The surface covered by the binder was a largely helical face of a Clostridium CXXX repeat peptide modification system protein (possibly a single domain of it), where hydrophobic side chains lay among charged ones. The binder was a 115-residue nanobody. All structures and effects on binding described here were computed, and none was measured.

Target sequence: MHKKILVKIKNEETNIIQNLYDKIYYLKQLESLFNKDEENWFKTKLSQDFDDIDKSISNWWQDITSKYNLDNTIIEKYYLSFEDSTIYLTN

Starting binder: QVQLQESGGGLVQPGGSLRLSCAASGSTIGKYRYGWYRQPPGKQREWVATIYSSGIERYADSVKGRFAISRDNAKNTVYLQMNDLKPEDTAVYYCNAKKGDDDSWGQGTQVTVSS

Folding the sequences together gives this model.
């Protein structure tokens, strides 16, 4: 695996996006438990929650790439390591 | 304002594979969430999979482990890789792109899995 170190960010910044991914994990577990239910309100609420978190993750990347002068047109190639708060460029 | 064109549908035997493509044209392609929906014969349209702008993927239970949604931003194309196809996967498959109030649909592509 070839990863290029781009920048180390603050732990507080990592904690923000890590909390967002924790919410994704819990929502996916919840969706798995109720996937055979045909309750439209639950599916609508779940979809809204995923949309909100997706927007928050996107905003986080926009803020981080702006703050650290990274190219925001290739965000899908960036990888943030939660362990060392380091953004890598992946191939 | 985004326009969507599906392709890749066809006739396949059970256990086979197909890859659907959804070509998107218009501005701001990378900011949409994309979904695949399907309408089986005589049934209402049902959700299959979603890929979000952040790369998060979600799947209906009926297709988990068999289907994979992906996006190539450079080609402005969303894919649905369908493996281990079953007769109940027979449907017209629709691509959807959503961003705020913009909710665009493709024309659909027929997938038929012969029993």
């Amino acid at each position: 695996m070839h990863k290029k170190i781009l920048v180390k960010i603050k732990n507080e910044e990592t904690n923000i996006i890590q909390n967002l991914y924790d919410k994704i994990y819990y929502l996916k577990q919840l969706e798995s438990l109720f996937n055979k239910d045909e309750e439209n309100w639950f599916k609508t609420k779940l979809s809204q929650d995923f949309d909100d978190i997706d927007k928050s993750i996107s905003n986080w990347w926009q803020d981080i790439t702006s703050k650290y002068n990274l190219d925001n047109t290739i965000i899908e190639k960036y990888y943030l390591s939660f362990e060392d708060s380091t953004i890598y460029l992946t191939n | 304002q985004v326009q969507l064109q599906e392709s890749g549908g066809g006739l396949v035997q059970p256990g086979g594979s197909l890859r659907l493509s959804c070509a998107a044209s218009g501005s701001t392609i990378g900011k949409y969430r994309y979904g695949w929906y399907r309408q089986p014969p005589g049934k209402q349209r049902e959700w299959v999979a979603t890929i979000y702008s952040s790369g998060i993927e979600r799947y209906a239970d009926s297709v988990k482990g068999r289907f994979a949604i992906s996006r190539d931003n450079a080609k402005n194309t969303v894919y649905l890789q369908m493996n281990d196809l079953k007769p109940e996967d027979t449907a017209v498959y629709y691509c959807n792109a959503k961003k705020g109030d913009d909710d665009s649909w493709g024309q659909g592509t027929q997938v038929t899995v012969s029993s």

Numbering ran sequentially along each chain, without an antibody scheme. The starting binder engaged the target mainly through CDR2 (including positions 52–59), helped by R33 in CDR1 and by framework D61, which hydrogen-bonded to target N35. Each variant was built on the running best, initially the starting binder. Below, target residues are labelled as such, and all others are the binder's.

The first variant combined Y52N and E57Q. Y52 had packed against target F50, D51 and D54, and E57 had made a backbone hydrogen bond to target K28. Against the running best, predicted binding was far weaker. No reliable pose emerged, perhaps because asparagine could not cover the surface that the ring had.

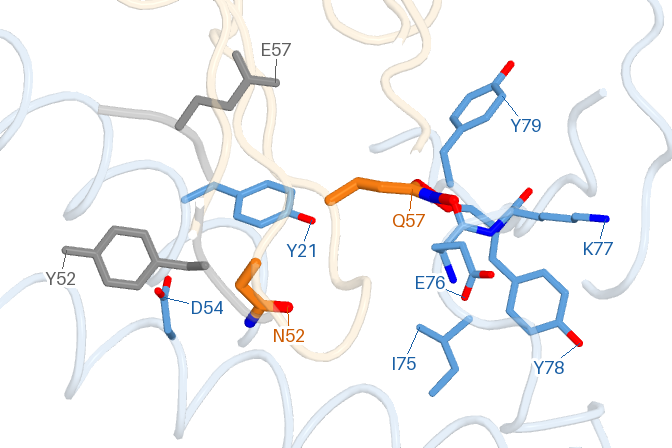
Y52N and E57Q with target Y21, D54 and E76; close-ups show old side chains in gray, new ones in orange and target residues in blue. In every panel, a dashed line is a polar contact in that particular model; the text goes by what most predictions agree on, which may be fewer bonds.

S54R and R58W replaced a serine that hydrogen-bonded to target D54 and touched target I57, and an arginine that formed a salt bridge with target E31 and lay against target F50. With these swaps applied, modelled binding was greatly reduced. The binder could not be placed with confidence; crowding at 54 and the lost charge at 58 were both plausible causes.

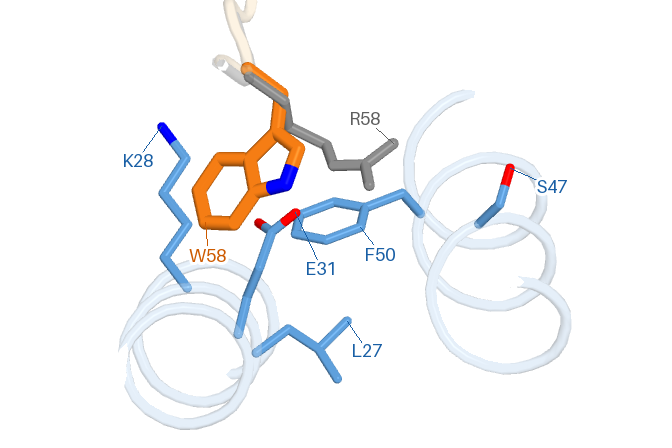
R58W overlaid on the earlier pose, with target K28, E31 and F50.

R33S, Y52N and S54N altered R33, which hydrogen-bonded to target S47 and salt-bridged target D51, along with the two residues beside target D54. With all three, the predicted complex was much less stable. Its geometry was uncertain, but serine lacked the reach and charge to pair with target D51.

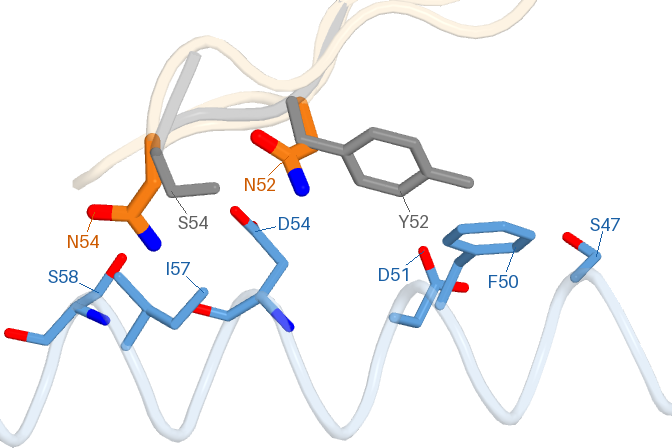
S54N and Y52N overlaid on the earlier pose, with target F50, D51 and D54.

S53N, S54H and E57M changed S53, a hydrogen-bond partner of target D54 and S58, and the residues contacting target D54, I57 and K28. The binder was expected to bind far less tightly. No pose was dependable, and histidine may have been too large where serine had sat close to the helix.

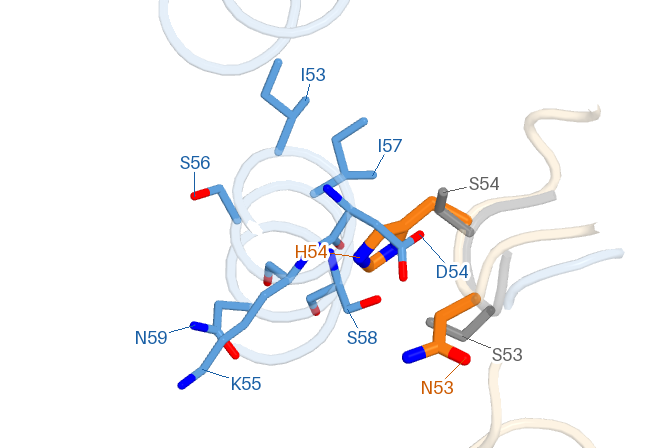
S54H and S53N overlaid on the earlier pose, with target D54, I57 and S58.

R33H, I56F and R58H replaced the arginines paired with target D51 and E31 and the isoleucine resting on target I24. Under these swaps, computed binding was much worse, with no settled pose. Histidine, shorter and mostly neutral, probably sustained neither salt bridge, so little could be inferred about I56F.

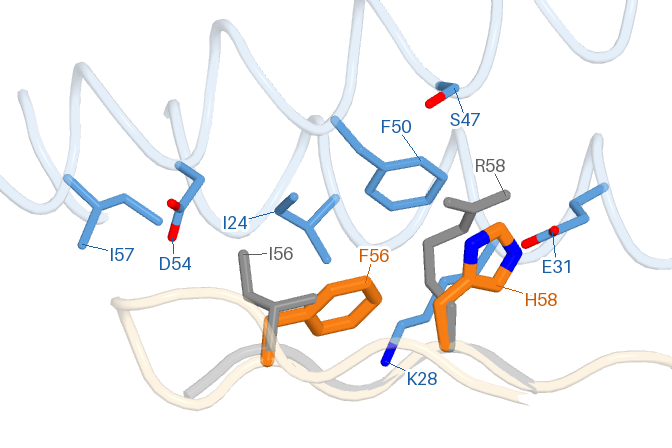
I56F and R58H overlaid on the earlier pose, with target I24, E31 and F50.

R33S and Y52F changed both residues that touched target D51. Relative to the running best, predicted binding was far weaker and the pose unresolved. Phenylalanine kept the ring, which made the missing arginine a likely cause, although the tyrosine hydroxyl may also have mattered.

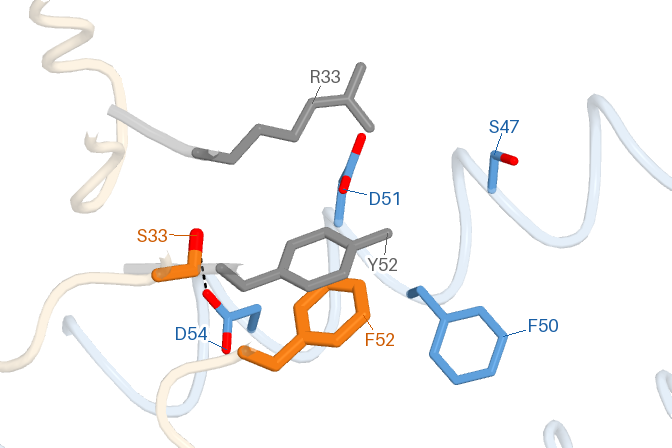
Y52F and R33S with target S47, F50, D51 and D54.

R33H, S54N and R58V affected the partners of target D51, D54 and E31, respectively. With these applied, modelled binding fell sharply. No credible placement was found, consistent with removing two positive charges from opposite an acidic surface.

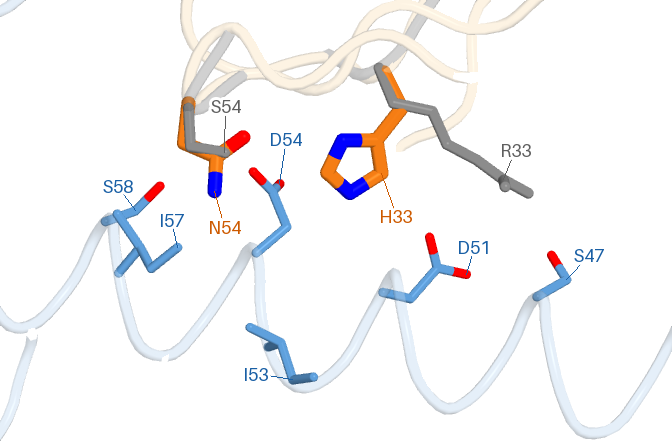
S54N and R33H overlaid on the earlier pose, with target S47, D51 and D54.

Y52G, S54R and I56M replaced residues packed against target F50, I57 and I24, respectively. Once the binder acquired them, the computed complex was much less stable and poorly defined. Glycine would have left a gap and loosened the loop, while arginine may have lacked room.

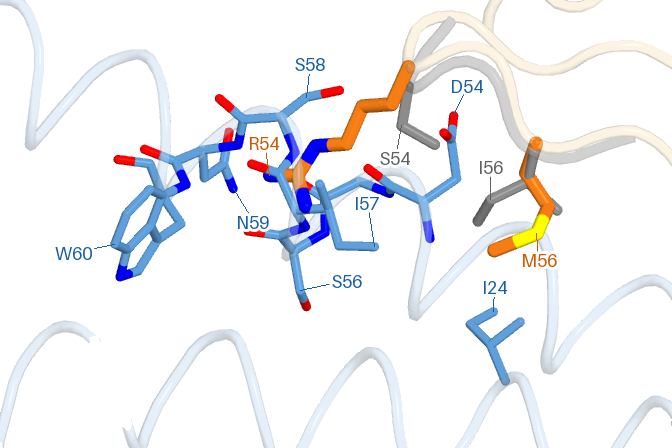
S54R and I56M overlaid on the earlier pose, with target I24, D54 and I57.

Y52K and S54M changed the ring and the serine flanking target D54. The binder was expected to bind far less tightly, and its position was uncertain. Lysine complemented the nearby acids in charge, but the pair offered neither a flat ring nor a compact side chain.

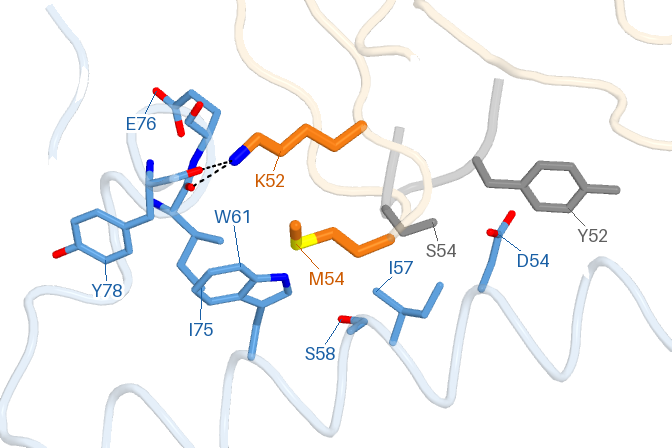
S54M and Y52K with target D54, I57 and S58.

Y52I and R58K altered two residues packed on target F50, the latter also bridging to target E31. Under this pair, predicted binding was much worse, without a trustworthy pose. Hydrophobicity at 52 and charge at 58 were retained, suggesting that shape or reach mattered at one or both.

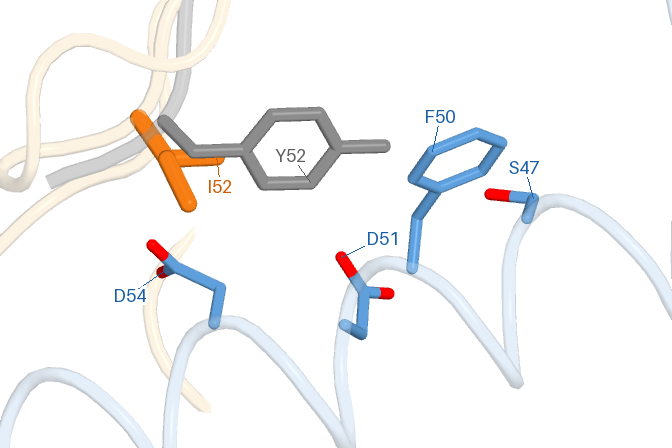
Y52I overlaid on the earlier pose, with target F50, D51 and D54.

Y52F, S53I and E57D changed residues contacting target F50, S58 and K28, respectively, the first two also meeting target D54. Compared with the running best, modelled binding was far weaker. No pose was secure; removing two hydroxyls beside a carboxylate may have been costly.

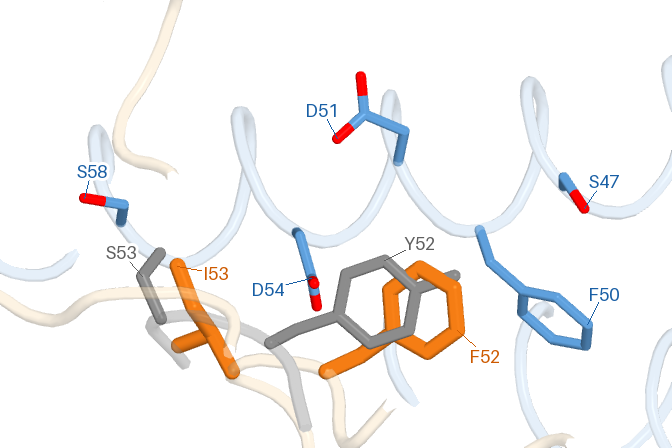
Y52F and S53I with target F50, D51, D54 and S58.

R33T and R58W replaced the arginines salt-bridged to target D51 and E31. With both applied, predicted binding was greatly reduced and the arrangement indeterminate. Tryptophan could in principle pack on target F50, but neither new residue could balance an acid's charge.

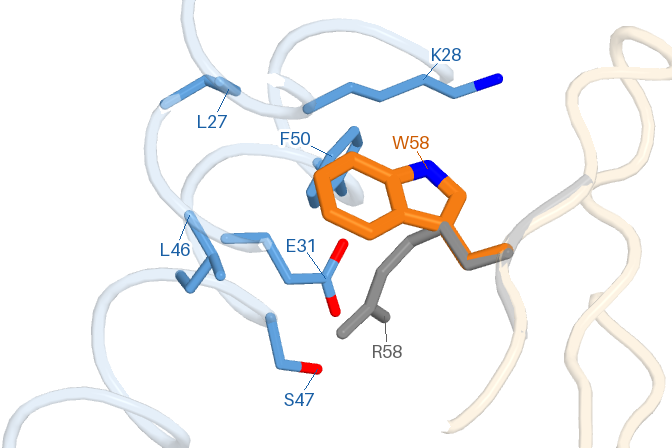
R58W overlaid on the earlier pose, with target K28, E31 and F50.

Y52T, S53R and R58T altered both contacts with target F50 and the serine bonded to target D54 and S58. With them, the modelled complex was much less stable. It had no convincing geometry, possibly because two short threonines left target F50 uncovered.

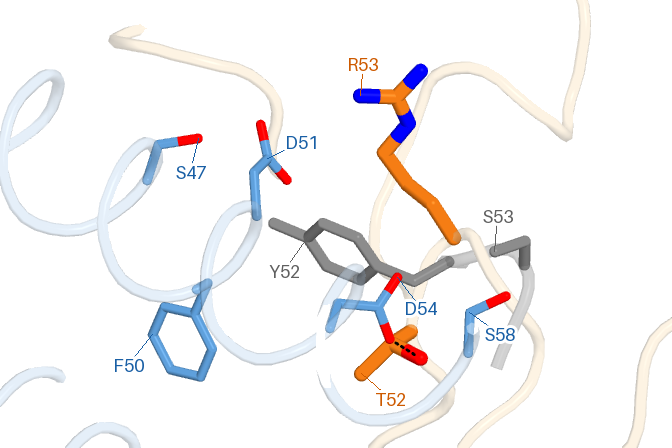
Y52T and S53R with target F50, D54 and S58.

G30R and I56F changed a CDR1 glycine with no persistent target contact and the isoleucine touching target I24. The binder was expected to bind more tightly, and this variant became the running best. F56 reached target F50, D54 and I57 as well as target I24, S53 gained a backbone hydrogen bond to target D54, and R30 only grazed target T73. The ring plausibly filled a hydrophobic patch more fully, though neither swap was tested alone. Its earlier poor showing had come with both salt-bridging arginines removed.

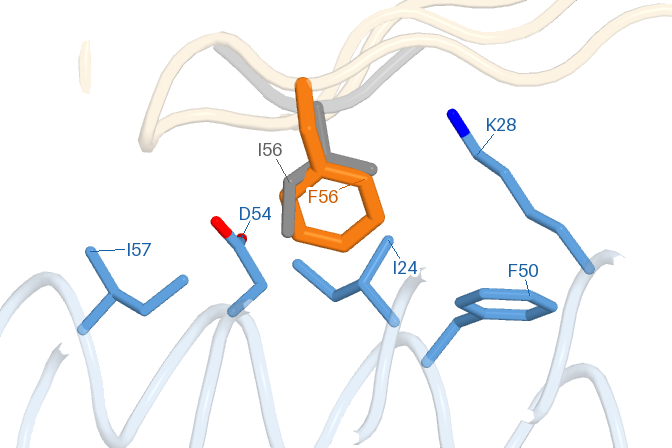
I56F with target I24, F50, D54 and I57.

S53Q, S54A and E57T replaced two serines hydrogen-bonded to target D54 and the glutamate whose backbone bond went to target K28. Under these swaps, predicted binding was better, and all three were carried forward with R30 and F56. Backbone bonds persisted at all three positions. Q53 bonded to target S58 and A54 still touched target I57, but both side-chain bonds to target D54 were lost, as was the contact of F56 with target I57. Alanine may have fitted where larger residues had not, although the contacts did not clearly explain the gain.

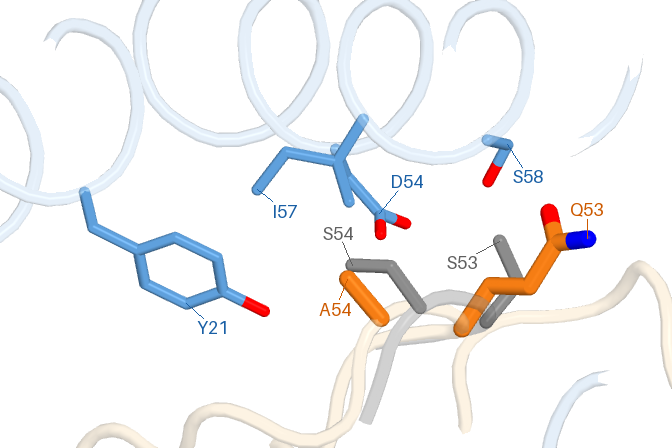
S54A and S53Q with target D54, I57 and S58.

Y52K and R58V again changed the ring over target F50, D51 and D54 and the arginine paired with target E31. Against the new running best, computed binding was far weaker, with no reliable pose. The improved loop apparently could not compensate for losing both residues.

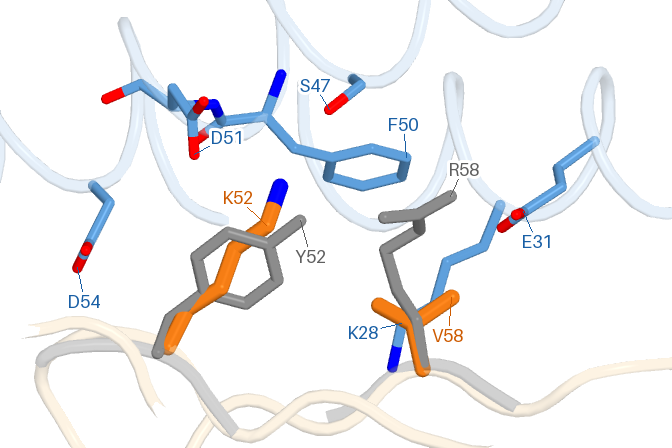
Y52K and R58V overlaid on the earlier pose, with target E31, F50 and D54.

R30Q, R33P and Y52D replaced R30, by then salt-bridged to target E76, and both residues contacting target D51. With these applied, modelled binding dropped steeply and the pose was undefined. Two positive charges were gone, and the added aspartate probably repelled the target's own acids.

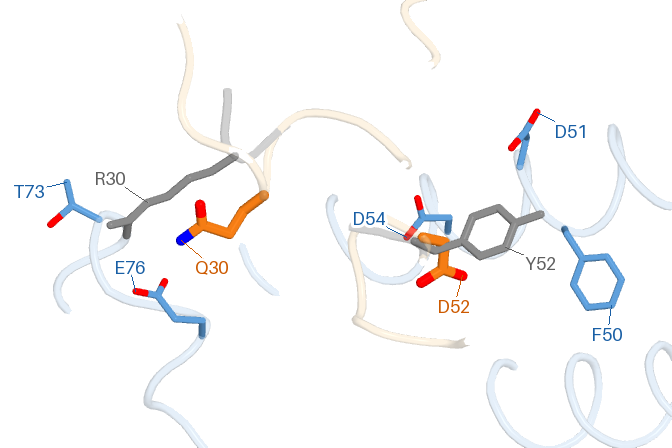
Y52D and R30Q overlaid on the earlier pose, with target D51, D54 and E76.

Y52R and F56M replaced the two rings packed on target F50 and D54, the second of which also touched target I24. With both swaps, the predicted complex was much less stable. No placement was convincing, and flexible chains presumably matched this surface less well than rigid rings.

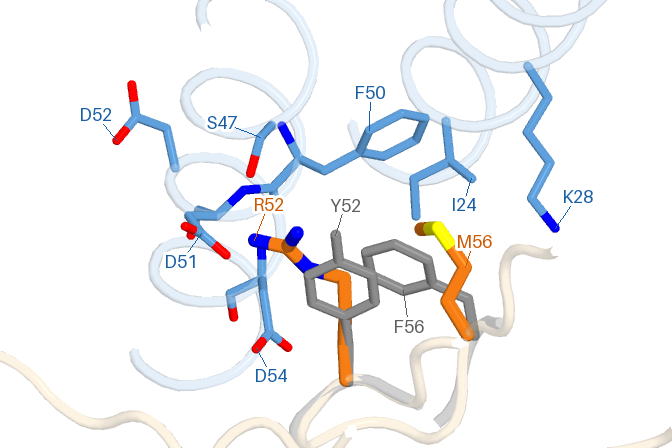
F56M and Y52R overlaid on the earlier pose, with target I24, F50 and D54.

F56Y, R58M and Y59R changed the ring on target I24, F50 and D54, the arginine on target E31 and F50, and a tyrosine with no lasting contact. The binder was expected to bind far less tightly. Its pose shifted: Y56 lay on target Y21 and I24, M58 on target I24, Y25 and K28, and R59 remained unengaged. R33, W47 and Y52 gained packing on target F50, K28 and I24, respectively, but R33 and Y52 stopped packing on target D51, and Q53 lost its bond to target S58. Losing the salt bridge to target E31 may have let the binder slide.

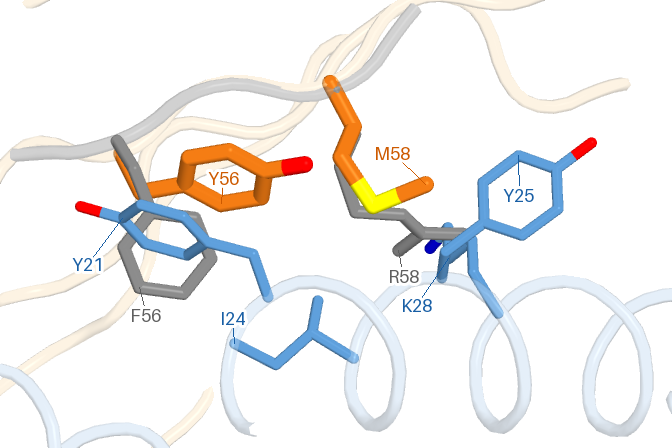
F56Y and R58M with target Y21, I24, Y25 and K28, the old binder overlaid on the new pose.

The best design overall carried G30R, S53Q, S54A, I56F and E57T. Its predicted binding was far better than that of the start, with moderate confidence in the interface.

Final binder: QVQLQESGGGLVQPGGSLRLSCAASGSTIRKYRYGWYRQPPGKQREWVATIYQAGFTRYADSVKGRFAISRDNAKNTVYLQMNDLKPEDTAVYYCNAKKGDDDSWGQGTQVTVSS

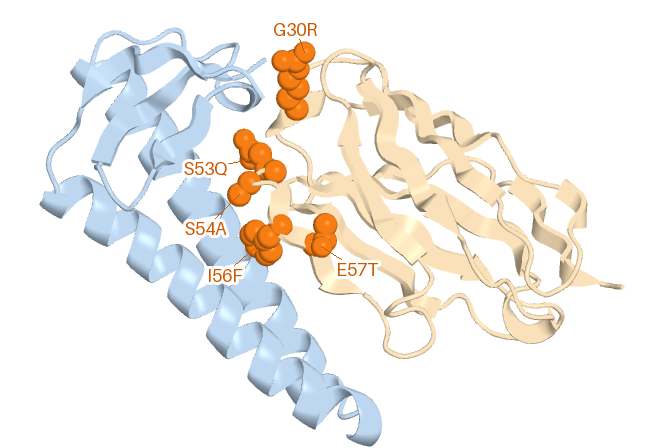
The whole final complex, with the target pale blue, the binder pale orange and side chains differing from the start as orange spheres.

The predictions favored an aromatic center bordered by arginines. Y52 and F56 covered target F50 and D54, with F56 extending to target I24, while R33, R58 and R30 paired with target D51, E31 and E76, respectively. Position 54 suited a small side chain, position 53 accepted polar serine or glutamine, and position 57, glutamate or threonine, contributed a backbone bond to target K28. Framework D61 and N73 added contacts with target N35 and E76. The predictions disfavored anything larger than serine at 54, methionine or tyrosine at 56, and every replacement tried for R33, Y52 or R58, even conservative ones. Because swaps always came in combination, these single-position preferences remained inferences.